# Fitting a nanobody to an adhesin E-like protein

The target, a surface-adhesin protein E-like domain-containing protein from Caulobacteraceae, poses a mixed chemical problem. Its site combines nonpolar and aromatic strand residues with proline-rich loops and scattered acids, so a binder must cover greasy surface without leaving buried polar groups unpaired.

Target sequence: MRPAAAALIAIATVASSGLASAQSSYLWEELGSSDGMTVSYNPLTVRHTDGQVSFLEKVSFASPVPISNGKKMSYYTVEMTIACAADTYAHANYTVYGGDGDVIPNVQDPTPAGMNPIPPEGAPIAFKAKFCK

Starting nanobody: QVQLVESGGGLVQAGGSLRLSCAASGFDVSVWRMEWYRQAPGKEREGVAALFPGGHGTRYADSVKGRFTISRDNAKNTVYLQMNSLKPEDTAVYYCNVSGGFTSRSSDDYWGQGTQVTVSA

This is the structural model for those sequences.
Amino acid sequence: MRPAAAALIAIATVASSGLASAQSSYLWEELGSSDGMTVSYNPLTVRHTDGQVSFLEKVSFASPVPISNGKKMSYYTVEMTIACAADTYAHANYTVYGGDGDVIPNVQDPTPAGMNPIPPEGAPIAFKAKFCK
Amino acid sequence: QVQLVESGGGLVQAGGSLRLSCAASGFDVSVWRMEWYRQAPGKEREGVAALFPGGHGTRYADSVKGRFTISRDNAKNTVYLQMNSLKPEDTAVYYCNVSGGFTSRSSDDYWGQGTQVTVSA
């Protein structure tokens, strides 16, 4: 970076390369809470393409969930895709986190591959209501 | 490989009880929302009960509230549906499912084969 361009790029680099903005956090917008679970999504990840919407979802648990490997899950994230007209959704890149924020490896996502019908309750139907007209 | 195996169905008189089992393999039932669905002849598969991870609660269809109880045994990686005060309208094939709560045949690889419950008048 040249000195004069570095002054302009330092402002844009602070904003665009995640300097000051990344320090302020991922923004998680809370969709709702029920039964000790809080569903959130990251608005900066929302993409609308070809009648579909995709975003990063987070599900947080009021009490850490004991799992069979001896660890406790505090939250998970998953990429959600909703096909508004087809009334279907998909999961990708499911990741489980402990209370210290460390990834808990080797927890299988049992969700069937591809697009699945949106159930009558739960996060997918609530996100459909939010993002689909 | 994810598999779900339902058992415990049968023929019972109205007012009777049954306990269904769903033995899971290839994933941890404690991590995921586990659900029971049923399908009567000529009808779409419908949700009956849901069990949220880590004891965060349960949900029931209005038609079964107070009669059915969903539970889990983490050591056996198995989910149960205790069905009491059975009615003829509870006659169906019962399926367990994990996350997503859906009724598509294209997803049958993740549903069990089901267990028949028949309630005679």
């Amino acid at each position: 970076m040249r000195p004069a361009a570095a002054a302009l790029i330092a402002i844009a680099t602070v904003a665009s390369s995640g300097l000051a903005s990344a320090q302020s956090s991922y923004l998680w917008e809370e969709l709702g809470s029920s039964d000790g679970m809080t569903v959130s999504y990251n608005p900066l990840t929302v993409r609308h393409t070809d009648g579909q919407v995709s975003f990063l979802e987070k599900v947080s648990f009021a009490s850490p969930v004991p799992i069979s490997n001896g660890k406790k899950m505090s939250y998970y994230t998953v990429e959600m895709t909703i096909a508004c007209a087809a009334d279907t959704y998909a999961h990708a890149n499911y990741t489980v986190y402990g209370g210290d924020g460390d990834v808990i490896p080797n927890v299988q996502d049992p969700t069937p591959a591809g697009m699945n019908p949106i159930p009558p309750e739960g996060a997918p139907i609530a996100f459909k209501a939010k993002f689909c007209k | 490989q994810v598999q779900l195996v339902e058992s415990g169905g049968g023929l019972v008189q109205a007012g009777g009880s049954l306990r269904l089992s769903c033995a899971a393999s290839g994933f941890d039932v404690s991590v995921w929302r586990m659900e029971w669905y049923r399908q009567a002849p000529g009808k779409e598969r419908e949700g009956v009960a849901a069990l949220f991870p880590g004891g965060h609660g349960t949900r029931y269809a209005d038609s079964v509230k107070g009669r059915f109880t969903i539970s889990r045994d983490n050591a056996k990686n198995t989910v149960y549906l205790q069905m009491n005060s059975l009615k003829p309208e509870d006659t169906a094939v019962y399926y367990c499912n994990v996350s997503g709560g859906f009724t598509s045949r294209s997803s049958d690889d993740y549903w069990g084969q089901g267990t028949q419950v028949t309630v005679s008048a």

Nothing here is measured: structures and outcomes alike are computational predictions. Numbering is sequential along each chain, following no antibody scheme. Each mutant is compared with the parent sequence, the best design so far.

## Threonine in place of Ser30, aspartate in place of Pro53

In CDR1, Ser30 hydrogen-bonds to the backbone of target Pro66, while CDR2's Pro53 rests against target Phe61 and Val65. Predicted binding is weaker. No reliable pose emerges, but aspartate plausibly suits that nonpolar patch poorly.

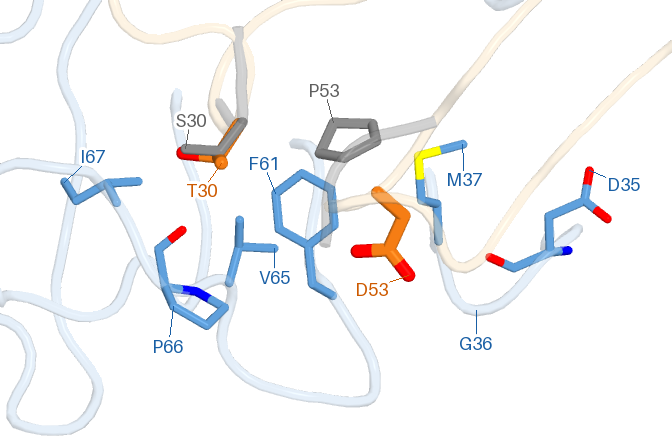
Thr30 and Asp53 overlaid near target Phe61 and Pro66, with old side chains gray, new ones orange and target residues blue. The close-ups each come from a single predicted structure, whose polar contacts are dashed; the text counts only contacts that most of the models share.

## Arginine in place of Ser30, leucine in place of Phe52

Ser30 bonds to target Pro66, and CDR2's Phe52 covers target Asp35 and Met37. The predicted effect is negative, with a placement too uncertain to explain it.

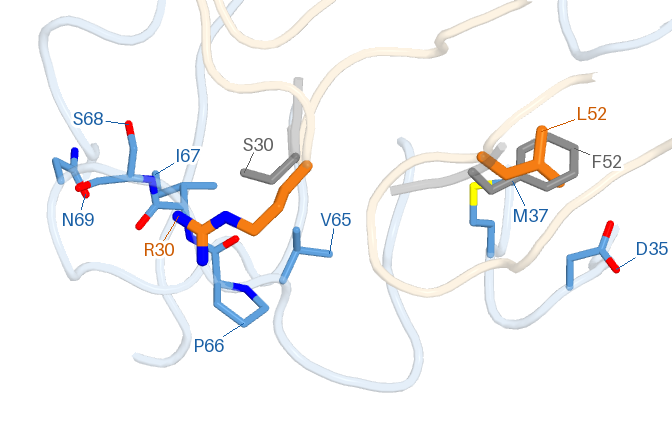
Arg30 and Leu52 overlaid near target Asp35, Met37 and Pro66.

## Leucine in place of Phe52, glycine in place of Ser104, glutamate in place of Ser107

Phe52 covers target Asp35 and Met37; in CDR3, Ser104 grazes target Pro117 and Ser107 lacks a steady partner. This mutant is expected to be a weaker binder. Its contacts are unresolved.

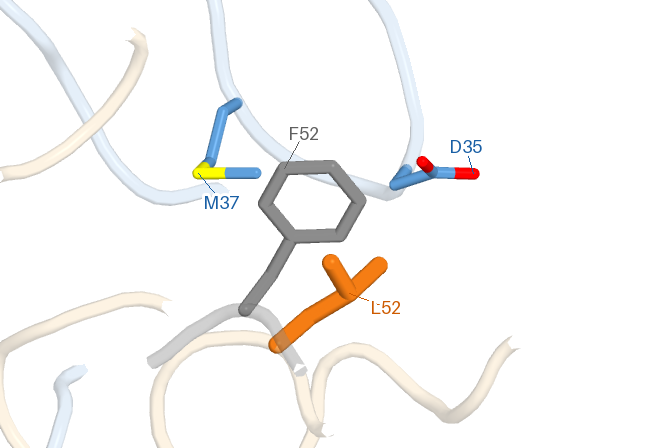
Leu52 with target Asp35 and Met37.

## Leucine in place of Gly26, tyrosine in place of Phe102

CDR1's Gly26 brushes target Gln108, and CDR3's Phe102 skims target Asn116 and Pro117. Predicted binding weakens, with no dependable structure to show why.

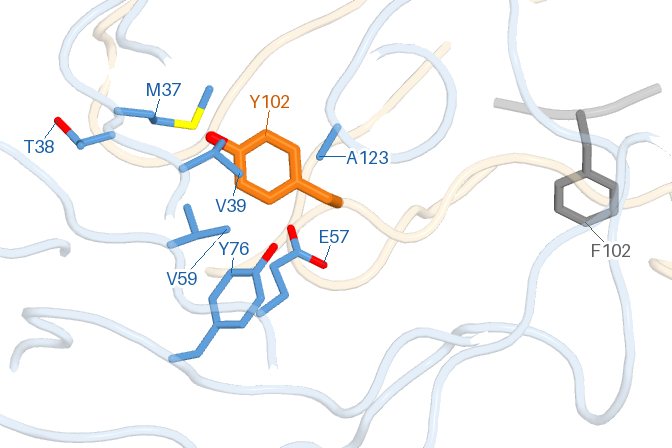
Tyr102 overlaid near target Glu57, Val59 and Tyr76.

## Threonine in place of Ser30, tryptophan in place of Gly100

Ser30 bonds to target Pro66, while CDR3's Gly100 just reaches target Tyr89, Pro117 and Pro119. The predicted effect is negative. The pose is uncertain, though a rigid indole may be hard to accommodate.

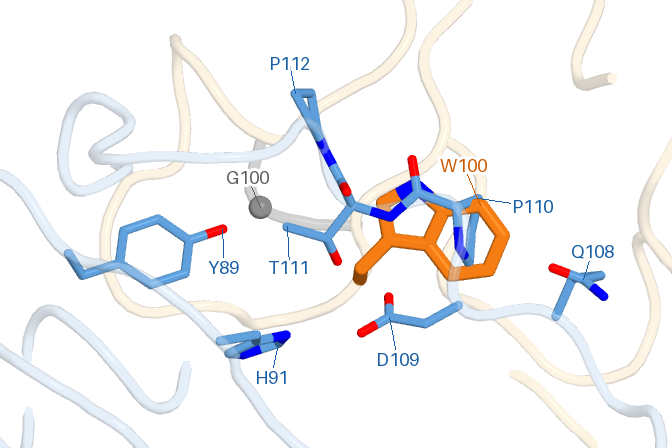
Trp100 overlaid near target Tyr89, His91 and Thr111.

## Tyrosine in place of Ser30, serine in place of Phe102

Ser30 holds the backbone of target Pro66, and Phe102 hardly engages target Asn116 and Pro117. Predicted binding is stronger, making this the parent sequence.

In a shifted pose, Tyr30 lies against target Val65 and Pro66, although binder Asp28 loses its bonds to target Ser68. Ser102 meets target Thr111 and pairs backbone to backbone with target Pro112 and Gly114. A smaller side chain may let the loops approach, but either mutation could be responsible.

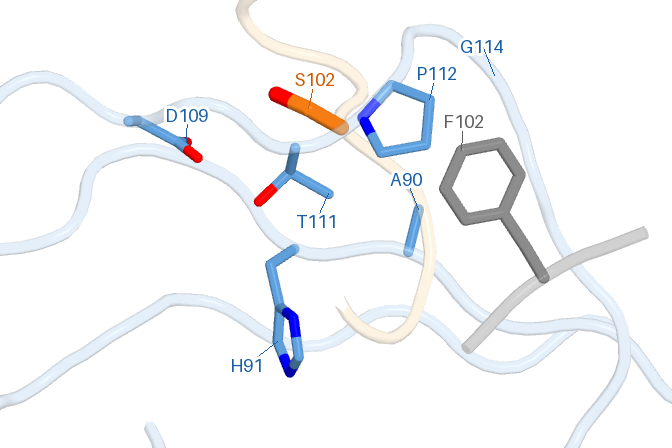
Ser102, with the old binder overlaid, near target Thr111, Pro112 and Gly114.

## Phenylalanine in place of both Gly100 and Ser102

Gly100's backbone bonds to target Tyr89 and Asn116, and Ser102's to target Pro112 and Gly114. A much weaker binder is expected. No clear pose forms; the rings may crowd those close backbone contacts.

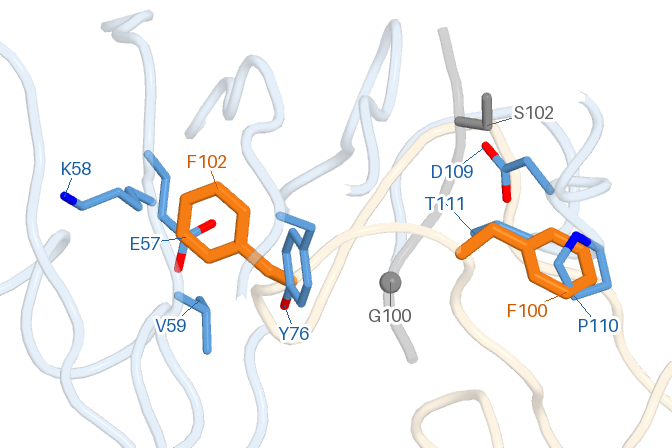
Phe100 and Phe102 overlaid near target Glu57, Tyr76 and Asp109.

## Glutamine in place of Tyr30, lysine in place of Gly100

Tyr30 covers target Val65 and Pro66, while Gly100 offers only backbone to target Tyr89 and Asn116. The predicted effect is strongly positive, and both mutations carry forward.

The binder shifts, with Gln30 still against target Pro66. Lys100 runs along target Tyr76, Val78, His91 and Tyr94, forming a salt bridge to target Asp109 and a hydrogen bond to target Thr111. A flexible hydrocarbon stem with a charged tip seems suited to this mixed surface, though its contribution is not isolated.

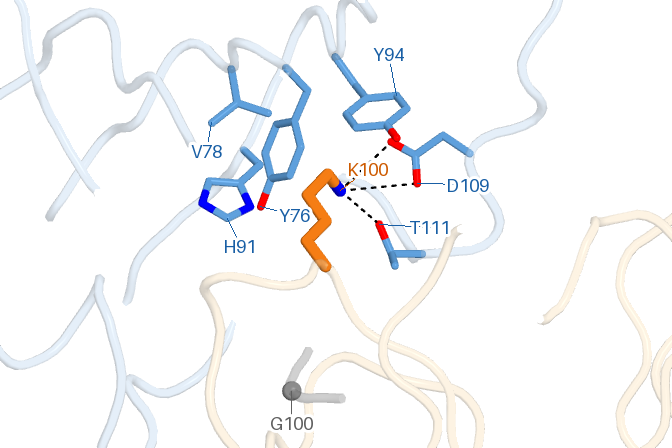
Lys100, with the old binder overlaid, among target Tyr76, His91, Tyr94 and Asp109.

## Lysine in place of Phe27, glutamate in place of Gln30, asparagine in place of Ser106

CDR1's Phe27 and Gln30 sit on target Pro110 and Pro66 respectively; CDR3's Ser106 grazes target Pro117 and Pro119. Predicted binding is far weaker. Without a trustworthy pose, lost ring-to-proline packing is only a possible cause.

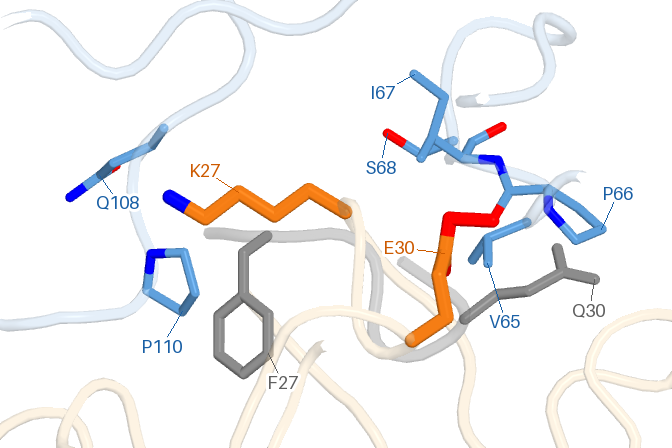
Lys27 and Glu30 with target Pro66 and Pro110.

## Arginine in place of Phe52, methionine in place of Lys100, tyrosine in place of Thr103

Phe52 covers target Asp35 and Met37, Lys100 pairs with target Asp109, and CDR3's Thr103 contacts target Pro124. The predicted effect is strongly negative.

Arg52 gains a salt bridge to target Asp35, but Tyr103 makes only glancing contacts. Met100 keeps the aromatic neighbors while losing lysine's salt bridge and hydrogen bond, suggesting that packing alone is insufficient here.

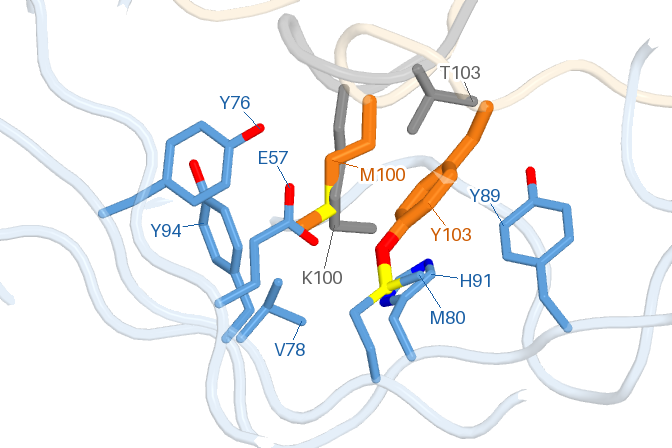
Met100 and Tyr103 with target Tyr76, Tyr89, His91 and Tyr94.

## Glycine in place of Val98, isoleucine in place of Ser102, asparagine in place of Ser104

In CDR3, Val98 contacts target Pro110, Ser102 now hydrogen-bonds to target Glu57, Tyr76 and Ala123, and Ser104 skims target Pro119 and Glu121. Predicted binding weakens sharply. The geometry is unresolved, but losing valine's packing or serine's hydroxyl could matter.

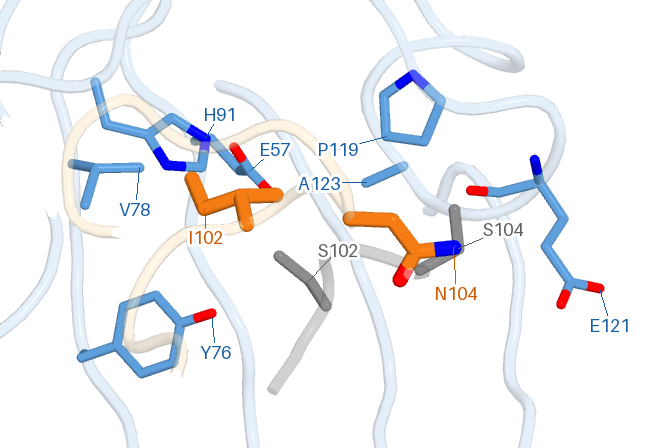
Ile102 and Asn104 overlaid near target Glu57, Tyr76 and Glu121.

## Leucine in place of Gln30, methionine in place of Thr103

Gln30 touches target Pro66, and Thr103 meets the target's helical Pro124. This mutant is expected to bind more weakly.

Leu30 keeps its partner, and Met103 adds target Tyr89, His91 and Thr111. Binder Trp32 trades target Asp109 and Thr111 for other neighbors, so the extra packing may disturb the existing fit.

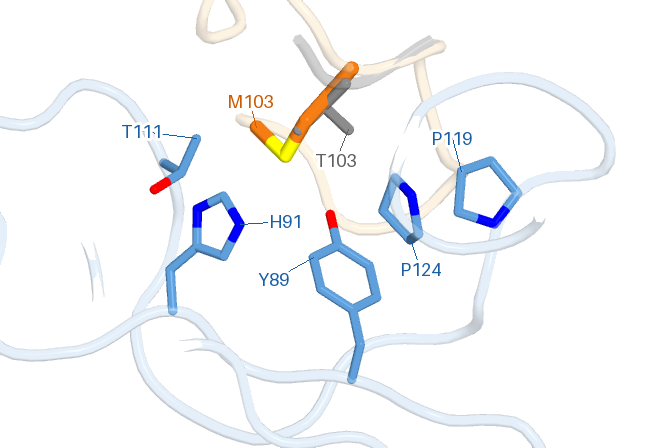
Met103 with target Tyr89, His91, Thr111 and Pro124.

## Proline in place of Ser99, serine in place of Asp108

In CDR3, Ser99 brushes target Thr111 and Asp108 has no lasting contact. Predicted binding is much weaker.

Neither replacement engages firmly, and the pose moves, taking binder Lys100 off target Tyr76, Val78 and His91. Proline's constrained backbone may redirect the loop.

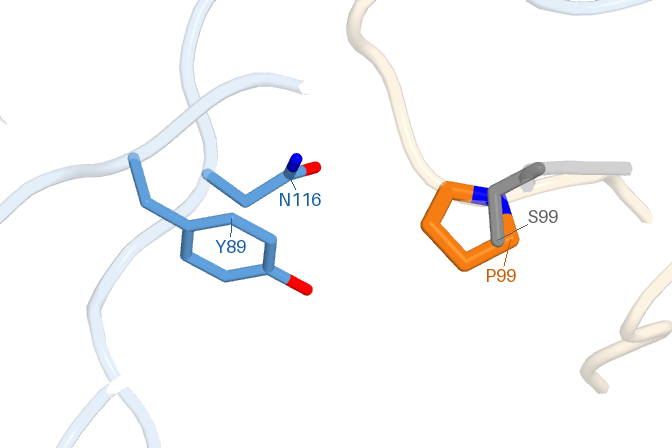
Pro99, with the old binder overlaid, near target Tyr89 and Asn116.

## Phenylalanine in place of Ser99, threonine in place of Asp108

Ser99 lightly touches target Thr111, while Asp108 lacks a target partner. The predicted effect is large and negative. No credible pose results; these positions may matter through loop shape.

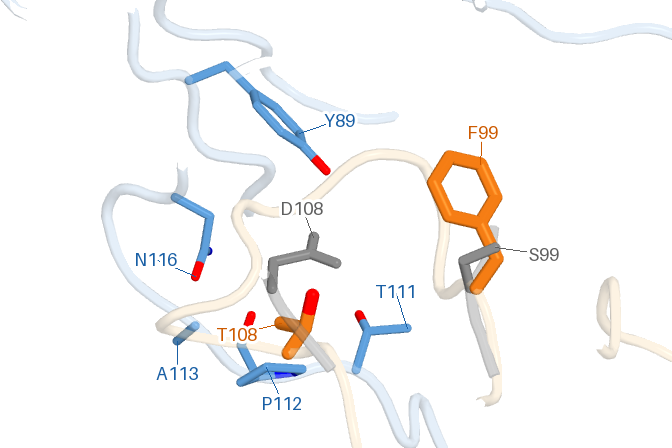
Phe99 and Thr108 overlaid near target Tyr89, Thr111 and Asn116.

## Tryptophan in place of Ser104, tyrosine in place of Asp108

Ser104 skims target Pro119 and Glu121, and Asp108 holds nothing on the target. A weaker binder is expected.

Trp104 reaches target Ser34, Glu121 and Gly122, and Tyr108 covers target Pro117 and Pro119. Binder Trp32 again leaves target Asp109 and Thr111, so gains at the edge may cost fit at the center.

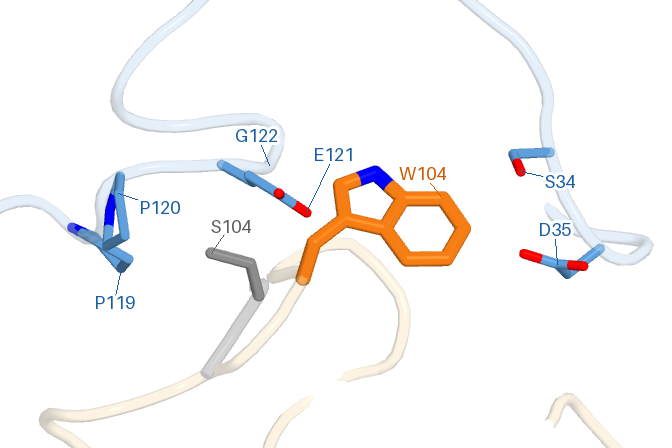
Trp104 with target Ser34, Glu121 and Gly122.

## Asparagine in place of Phe27, valine in place of Ser106

Phe27 rests on target Pro110, and Ser106 grazes target Pro117 and Pro119. Predicted binding falls steeply. Placement is uncertain, but removing the ring is again a plausible cause.

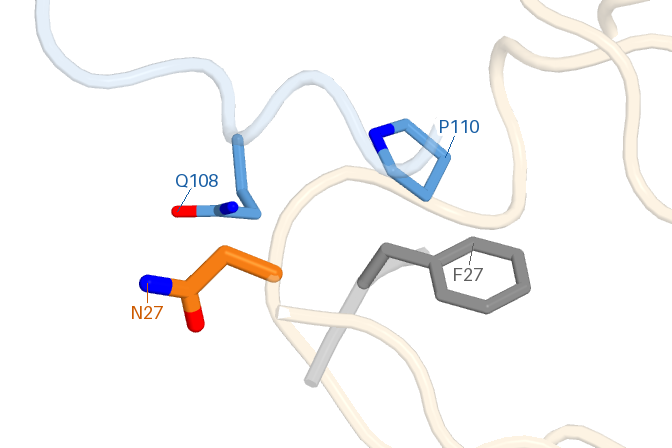
Asn27 overlaid near target Gln108 and Pro110.

## Leucine in place of Phe52, aspartate in place of Gly101, glycine in place of Asp108

Phe52 covers target Asp35 and Met37, CDR3's Gly101 brushes target Met37 and Tyr76, and Asp108 remains unengaged. Predicted binding is stronger, and this becomes the parent sequence.

The pose shifts, with Leu52 keeping only target Asp35 and Gly108 skimming target Asn116. Asp101 nestles against target Tyr89, His91 and Pro124 and hydrogen-bonds to the histidine, perhaps outweighing repulsion from nearby target Glu57. Glycine may help the loop rearrange, but no mutation earns sole credit.

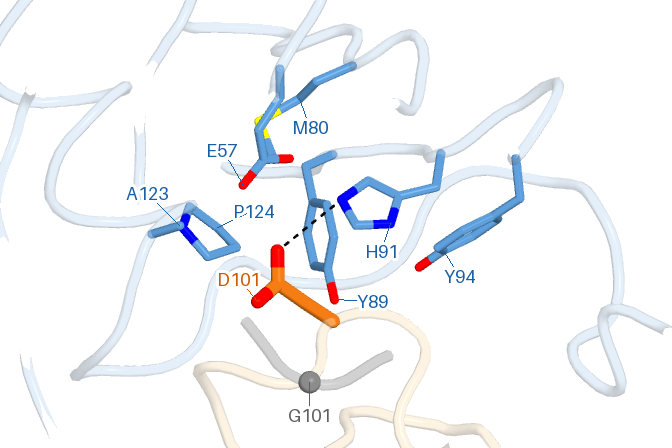
Asp101, with the old binder overlaid, near target Glu57, Tyr89 and His91.

## Threonine in place of Gly26, tyrosine in place of Asp28

In CDR1, Gly26 brushes target Gln108, while Asp28 hydrogen-bonds to the backbone and side chain of target Ser68. This mutant is expected to be a far weaker binder. Its pose is undetermined, though tyrosine probably cannot reproduce those bonds.

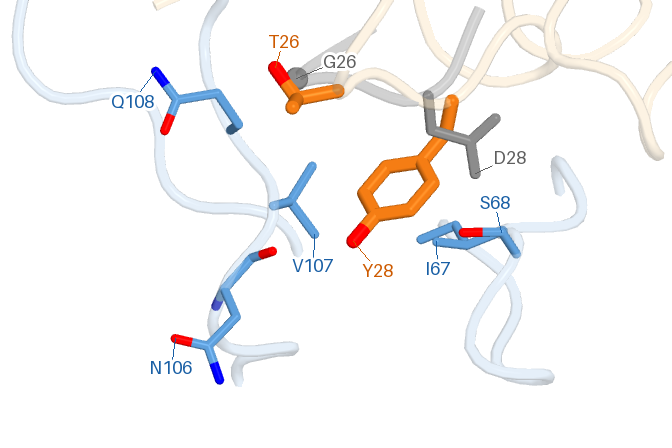
Thr26 and Tyr28 overlaid near target Ser68 and Gln108.

## What the target wants from a binder

The best design carries Gln30, Leu52, Lys100, Asp101, Ser102 and Gly108. Its interface is confidently modelled, and predicted binding is far stronger than at the start.

Final nanobody: QVQLVESGGGLVQAGGSLRLSCAASGFDVQVWRMEWYRQAPGKEREGVAALLPGGHGTRYADSVKGRFTISRDNAKNTVYLQMNSLKPEDTAVYYCNVSKDSTSRSSGDYWGQGTQVTVSA

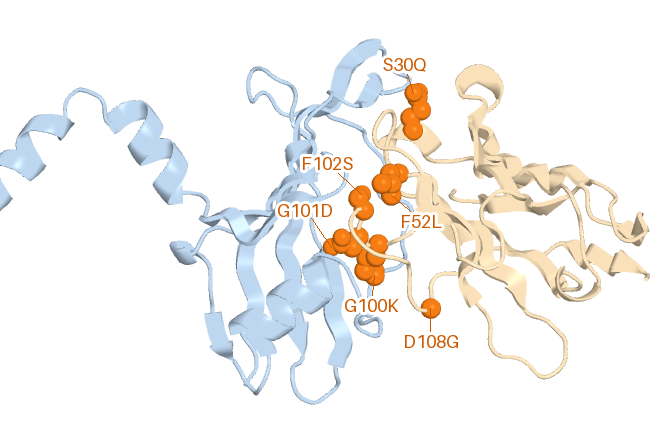
The final complex, with the target pale blue, the binder pale orange and mutated side chains as orange spheres.

The predictions favor nonpolar cover for target Pro110 from binder Phe27, Trp32 and Val98, and for target Phe61 and Val65 from binder Pro53. Polar partners complete this fit: binder Asp28 bonds to target Ser68, while binder Arg59 and Arg105 pair with target Asp35 and Glu121 respectively.

In CDR3, they favor flexible lysine at 100 and a short hydrogen-bonding side chain at 101, both against target Tyr89 and His91, with small polar residues at 99 and 102 to 104. Partners change with the pose: the final Lys100 no longer bridges to target Asp109.

The predictions discourage polar replacements for binder Phe27, charge at 53, aromatic rings at 28, 99 or 100, proline at 99, and added bulk at 102 to 104, even when it creates contacts. Because every mutant combines mutations, these preferences remain inferences.